Client: The target is a DUF3168 domain-containing protein from Candidatus Accumulibacter, or possibly one domain of it: MMSAETELHAALSASTALAALVDTRITPDAIPEGNPLPAVVYQRAGTTPVSTIHDGQPIAEEVRFQVSAWAPTRTAADAVADEVANALAVAGVSVADRSSGIDAESDLKSATVEVDWWHVF

The starting minibinder is: HLSKEEILKILYDILDIFEELFYDWIEILRDLEEIVEEEEEDEKKRNKKLVEINKAKMAIIKVQKSLVKMIKEVESQ

Predicted starting complex, target first:
Amino acid sequence: MMSAETELHAALSASTALAALVDTRITPDAIPEGNPLPAVVYQRAGTTPVSTIHDGQPIAEEVRFQVSAWAPTRTAADAVADEVANALAVAGVSVADRSSGIDAESDLKSATVEVDWWHVF
Amino acid sequence: HLSKEEILKILYDILDIFEELFYDWIEILRDLEEIVEEEEEDEKKRNKKLVEINKAKMAIIKVQKSLVKMIKEVESQ
């Protein structure tokens, strides 16, 4: 049985355009030490259960994911985030929010896409 | 003219039918996932197929959520 994280990873990995930018560098939580940039990380930000009306049986969860593109330049981070958004649209979800960031110590740029992911049990 | 109570009855009846069929639809989609995971050796093709199956599962849940939202909006009137 797939987890919501496994489903998200499969959706991002299915994109040829995203693979052209980050290869297989799509990881949970953090960029592995030694991996080059650009790269994508994803993180579960929240979970809301879904239950039937009949008997309150849990049948799914709504997962808020944050999917962050990291790169040395703003242009590169944005290009990766655009392809993240395209891959998620192909998977049947749309961007709930998008934001930009910078890591002050490394001067790396981020572009983060937030989505609501429906994981059916 | 339908009353608020009559509208709610219809919406709950539709939701009941939908939730009874939900398990059969999800079971079929889970069987397809297992077949894809076992039989598609190419990772890219496997991932694309799994994405399409998951889109169908998500669509089924989105309908349930829409019906529940409609019921809540009518009840708040």

Where do they meet?

Consultant: The binder's two helices cover a largely nonpolar site: target strand residues I59, A60, W117, W118 and V120, the T52–H54 loop, and a helical patch around A10, A11, A14 and A91. Target M2 and the acidic E7 also lie at the interface. All structures and binding effects here are computed predictions, not measurements.

Client: Taking the starting design as the baseline, what do I61L and Q64Y do?

Consultant: Predicted binding is improved. On helix 2, L61 keeps isoleucine's contacts with target A60, W118 and V120 but leaves I59. Y64 trades glutamine's hydrogen bond to the target's S51 backbone for one to its I53 backbone, and lies against T52 and I59. The ring's added packing may outweigh backbone hydrogen bonds lost by binder E19 and K62, though neither edit is isolated. Both enter the baseline.

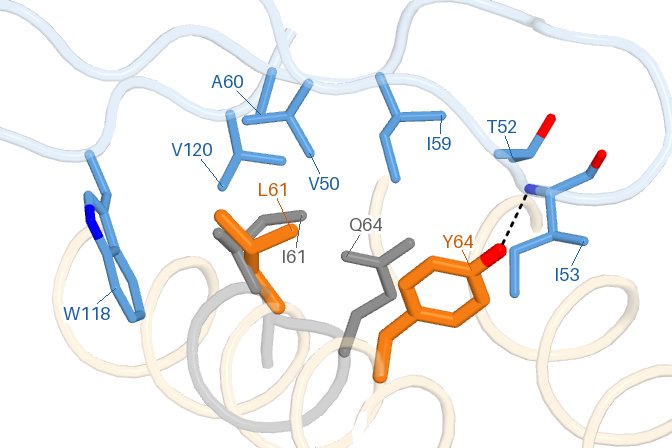
I61L and Q64Y near target T52, I53, I59 and W118, with old side chains gray, new ones orange and target residues blue. Throughout, dashed lines are the polar contacts of just the one model drawn; the discussion ignores those that don't recur across predictions.

Client: What about I26L, R30V, K44W and N54Y?

Consultant: They reduce predicted binding, so the baseline stays. L26 still meets target V120, W44 exchanges a bond to the target's S13 backbone for packing along A14–T16, and Y54 reaches target W117 and W118. However, V30 loses arginine's hydrogen bond to the target's F121 backbone, and binder M58 leaves target V93 and W117. The new rings may displace useful packing.

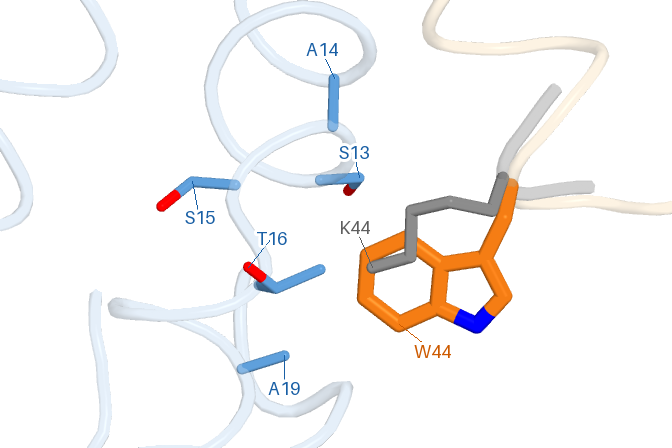
K44W beside target S13, A14, S15 and T16.

Client: And D24E alone?

Consultant: Predicted binding is unchanged. Neither acid at this helix 1 position makes lasting contact with the target, so a little extra length probably matters little. The baseline keeps D24.

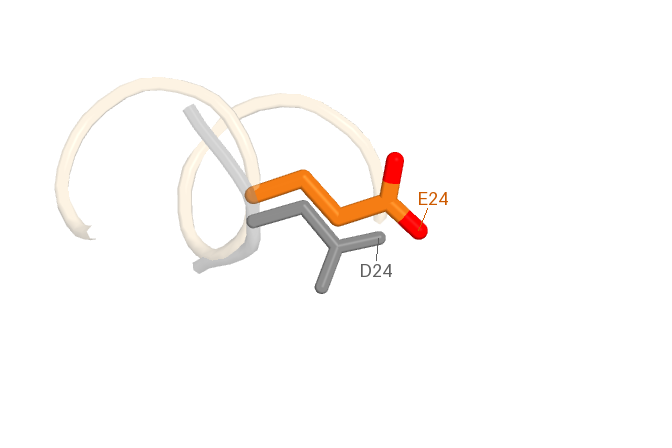
D24E, with no target residue close enough to draw.

Client: How does a design with D16Q, K44H, N47F and V51W fare?

Consultant: Its predicted binding is greatly reduced, and it is dropped. It cannot be placed reliably on the target, so its contacts are unknown. In the baseline, D16 bonds to target H54, while K44, N47 and V51 cover the target's alanine patch. Such closely fitting helices may lack room for large rings.

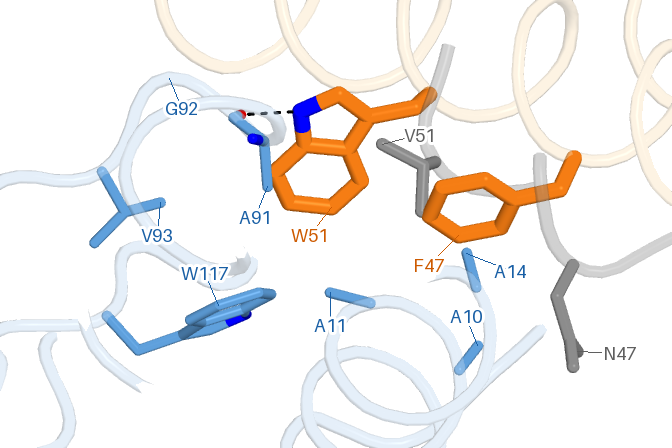
V51W and N47F with target A10, A11, A14 and A91.

Client: What happens with K65L?

Consultant: This edit improves predicted binding and joins the baseline. Both side chains rest on target W118 from helix 2, but leucine offers the indole a branched nonpolar surface with no charge to keep hydrated. That plausibly explains the gain, even though binder K62 loses contact with the same tryptophan.

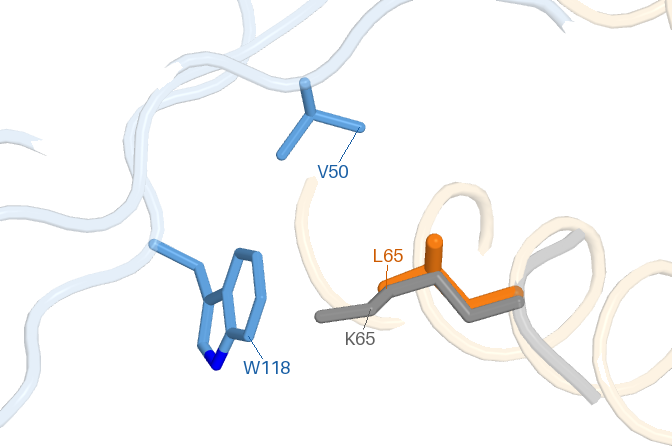
K65L beside target V50 and W118.

Client: How about D16Q, Y23S, V51I and K57I?

Consultant: Predicted binding is reduced, and none is kept. Q16 touches target H54 without aspartate's hydrogen bond, the small S23 no longer reaches target I59, and I51 retains target A11 but loses A91. I57 stays on target V120 but cannot form the salt bridge that the baseline's K57 makes with target E7. Any of these losses could contribute, despite new hydrogen bonds from binder E19.

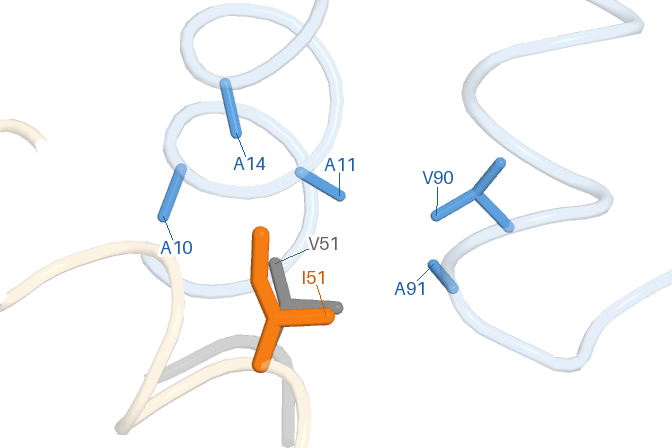
V51I near target A11 and A91.

Client: What comes of E19Q, K44E, N47K and Y64E?

Consultant: A large reduction in predicted binding, so the baseline stands. E64 only grazes target T52 and I59, losing tyrosine's packing and backbone bond. Q19 loosens from target T52, E44 gives up target S13 and A14, and K47 shifts from target A10 toward S13. Losing the ring is a plausible cause, but the edits are entangled.

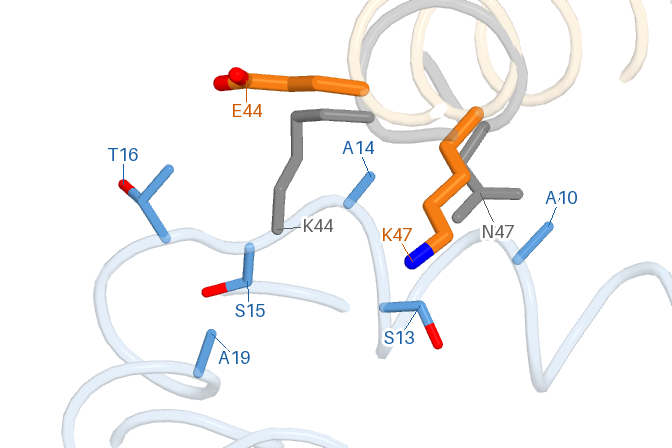
N47K and K44E near target A10, S13, A14 and T16.

Client: What does K44E do by itself?

Consultant: It leaves predicted binding unchanged and is not adopted. A hydrogen bond to target T16 replaces lysine's contacts with S13 and A14. The position tolerates either charge, which suggests that the previous loss depends on the other edits.

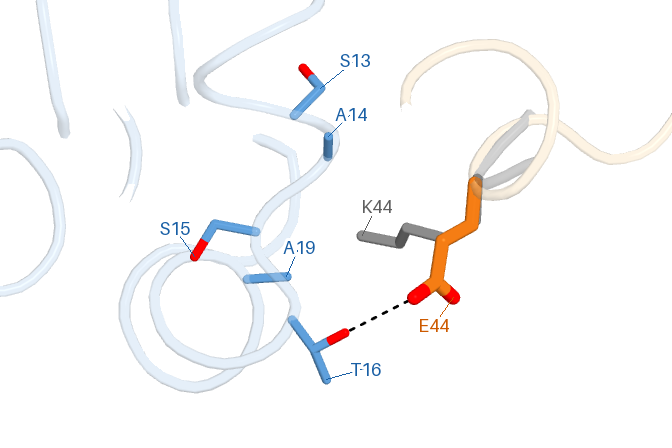
K44E beside target S13, A14 and T16.

Client: And L61P with Y64Q?

Consultant: Predicted binding is sharply reduced, and both are discarded. No dependable bound arrangement emerges for comparing contacts. Proline lacks a backbone NH and may distort helix 2 just where leucine meets target A60, W118 and V120, while glutamine removes the ring covering target T52 and I59.

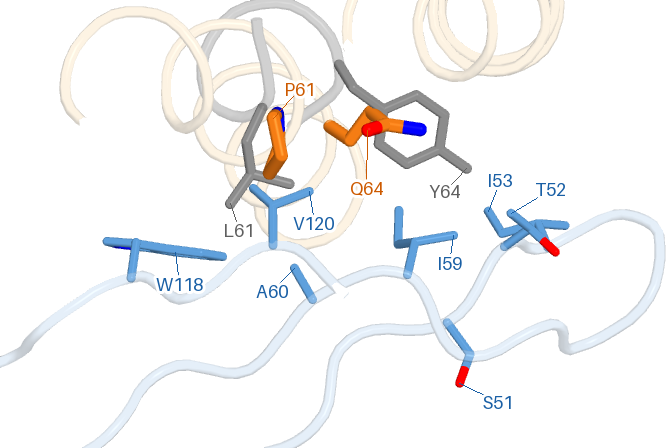
L61P and Y64Q with target T52, I59, W118 and V120.

Client: What is the effect of E19N and K55T?

Consultant: The pair reduces predicted binding and is left out. The shorter N19 scarcely reaches target T52. T55 bonds to the target's A91 backbone, whereas lysine bonds to V90 and lies against A91. Binder K44 also loses its contacts, and K57 its salt bridge. Reach may matter at either edited position.

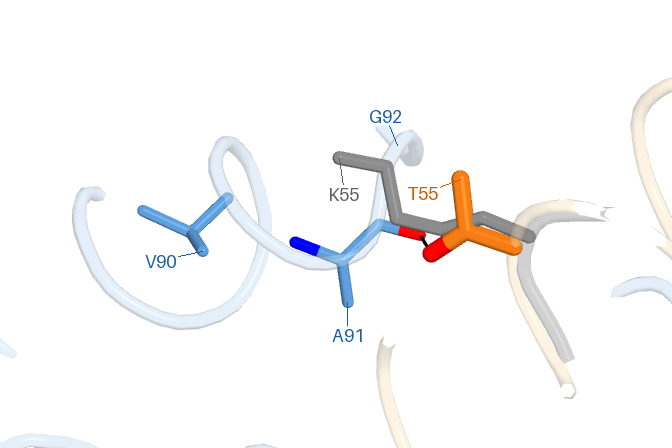
K55T beside target V90, A91 and G92.

Client: What about I14L, I35E, E37I and K45E?

Consultant: Predicted binding is improved, and all four pass into the baseline. On helix 1, I37 settles against target M2, which glutamate only brushes; a nonpolar side chain suits methionine. Binder positions 14, 35 and 45 make no persistent target contact before or after, but could affect helix stability or overall charge, so I37 cannot take sole credit. The gain comes despite losing binder K57's salt bridge to target E7.

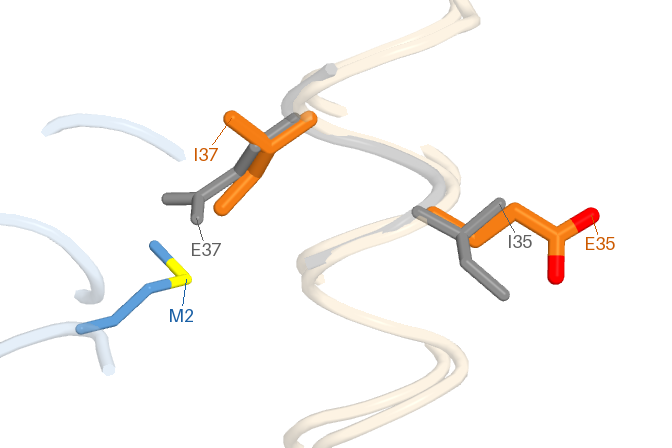
E37I and I35E with target M2.

Client: How do K9E, R30K, E35I and Y64Q compare?

Consultant: With these, predicted binding is reduced, and the baseline holds. K30 preserves the bond to the target's F121 backbone, and binder positions 9 and 35 stay out of contact. Q64 loses all of tyrosine's contacts with target T52, I53 and I59, making it the likeliest cause.

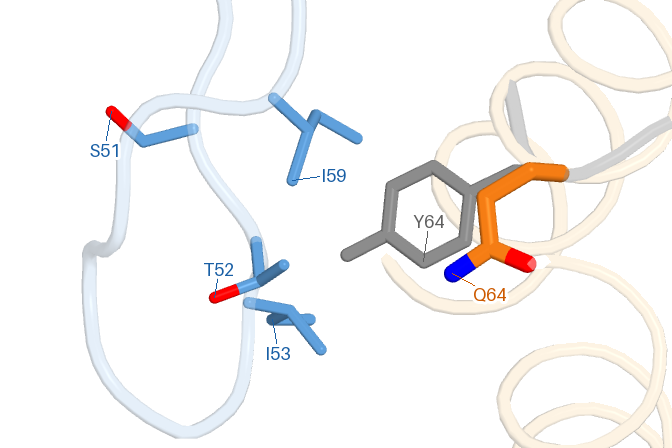
Y64Q near target T52, I53 and I59.

Client: What does M58W do?

Consultant: Predicted binding is essentially unchanged, so M58 stays. Tryptophan keeps methionine's contacts with target V93, W117 and W118, adding G92 and a hydrogen bond to the W118 backbone. The contacts do not explain why this brings no gain.

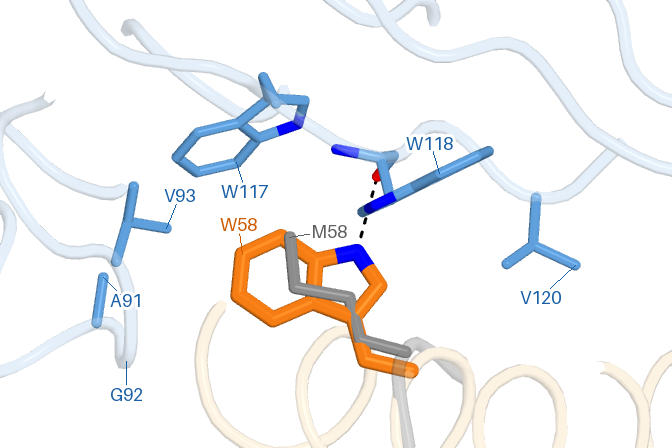
M58W among target G92, V93, W117 and W118.

Client: And a design with Y23M, K48F, K55F and Y64Q?

Consultant: It shows greatly reduced predicted binding and is set aside. M23 keeps target I59 and adds Q57, while F48, like lysine, hardly meets target A14. F55 moves from target A91 to G92 and loses the V90 backbone bond, and Q64 only skims target T52 and I59. Weakening both regions together may explain the size of the drop.

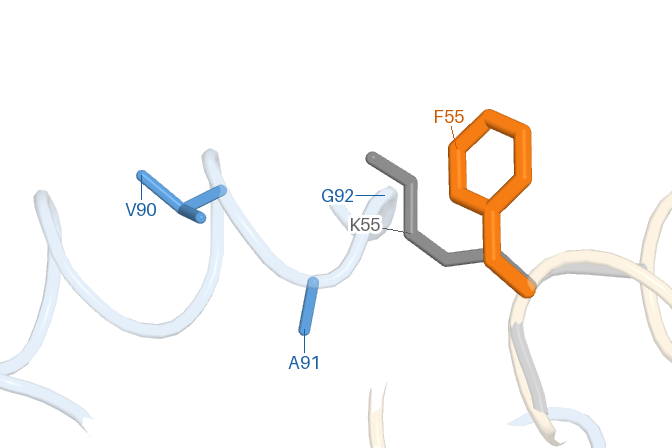
K55F near target V90, A91 and G92.

Client: What about L15R and I37V?

Consultant: Predicted binding is reduced, so neither carries forward. R15 still lies against target I53 but brings a charge to a nonpolar contact, and binder Y64 loses its bond to that residue's backbone. The smaller V37 falls short of target M2. Either edit could be responsible.

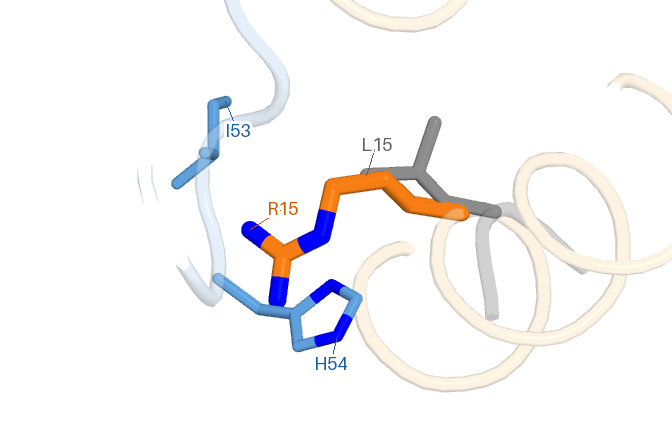
L15R beside target I53 and H54.

Client: How do E33D and N54D turn out?

Consultant: They reduce predicted binding substantially, and the baseline is retained. D33 still touches target M2 and no longer sits close to target E7. D54, however, puts a negative charge against E7 where asparagine is neutral. Repulsion is a likely cause, and aspartate's poor helix-forming tendency may add to it.

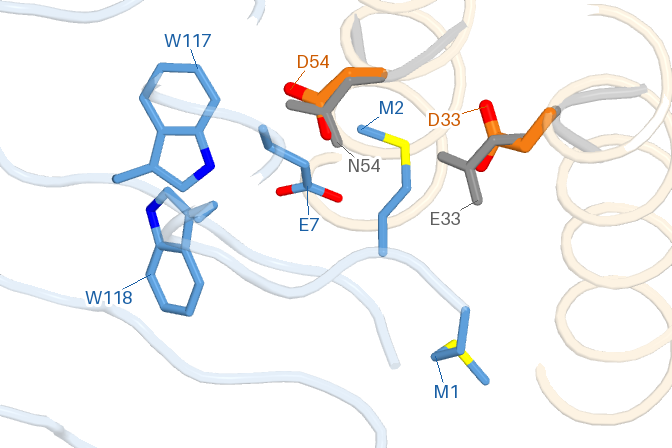
N54D and E33D near target M2 and E7.

Client: Which design is best overall?

Consultant: The one carrying I14L, I35E, E37I, K45E, I61L, Q64Y and K65L. Its predicted binding is greatly improved over the start, and its interface is modelled with confidence.

Its sequence is: HLSKEEILKILYDLLDIFEELFYDWIEILRDLEEEVIEEEEDEKERNKKLVEINKAKMAILKVYLSLVKMIKEVESQ

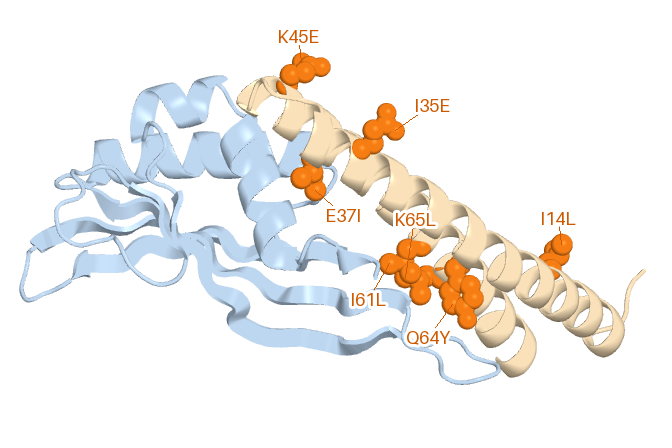
The whole final complex, with the target pale blue, the binder pale orange and side chains that differ from the start as orange spheres.

Client: What does this target want from a binder?

Consultant: The predictions favor a nonpolar core, with binder F22, Y23, I26, M58, L61 and L65 covering the target strands around I59, W118 and V120. They favor tyrosine at binder position 64, packing against target T52 and I59 and bonding to the I53 backbone. At the edges, they favor aliphatic L15 and I37 against target I53 and M2, compact N47 and V51 on the alanine patch, and long donors such as R30 and K55 reaching the target backbone. Most of these preferences are inferred from grouped edits; only the gain from L65 is isolated.

They disfavor designs with an acid at binder position 54 facing target E7, proline within helix 2, large rings at 47 and 51, or glutamine or glutamate replacing Y64. Extra contacts alone, as with W58, need not improve predicted binding.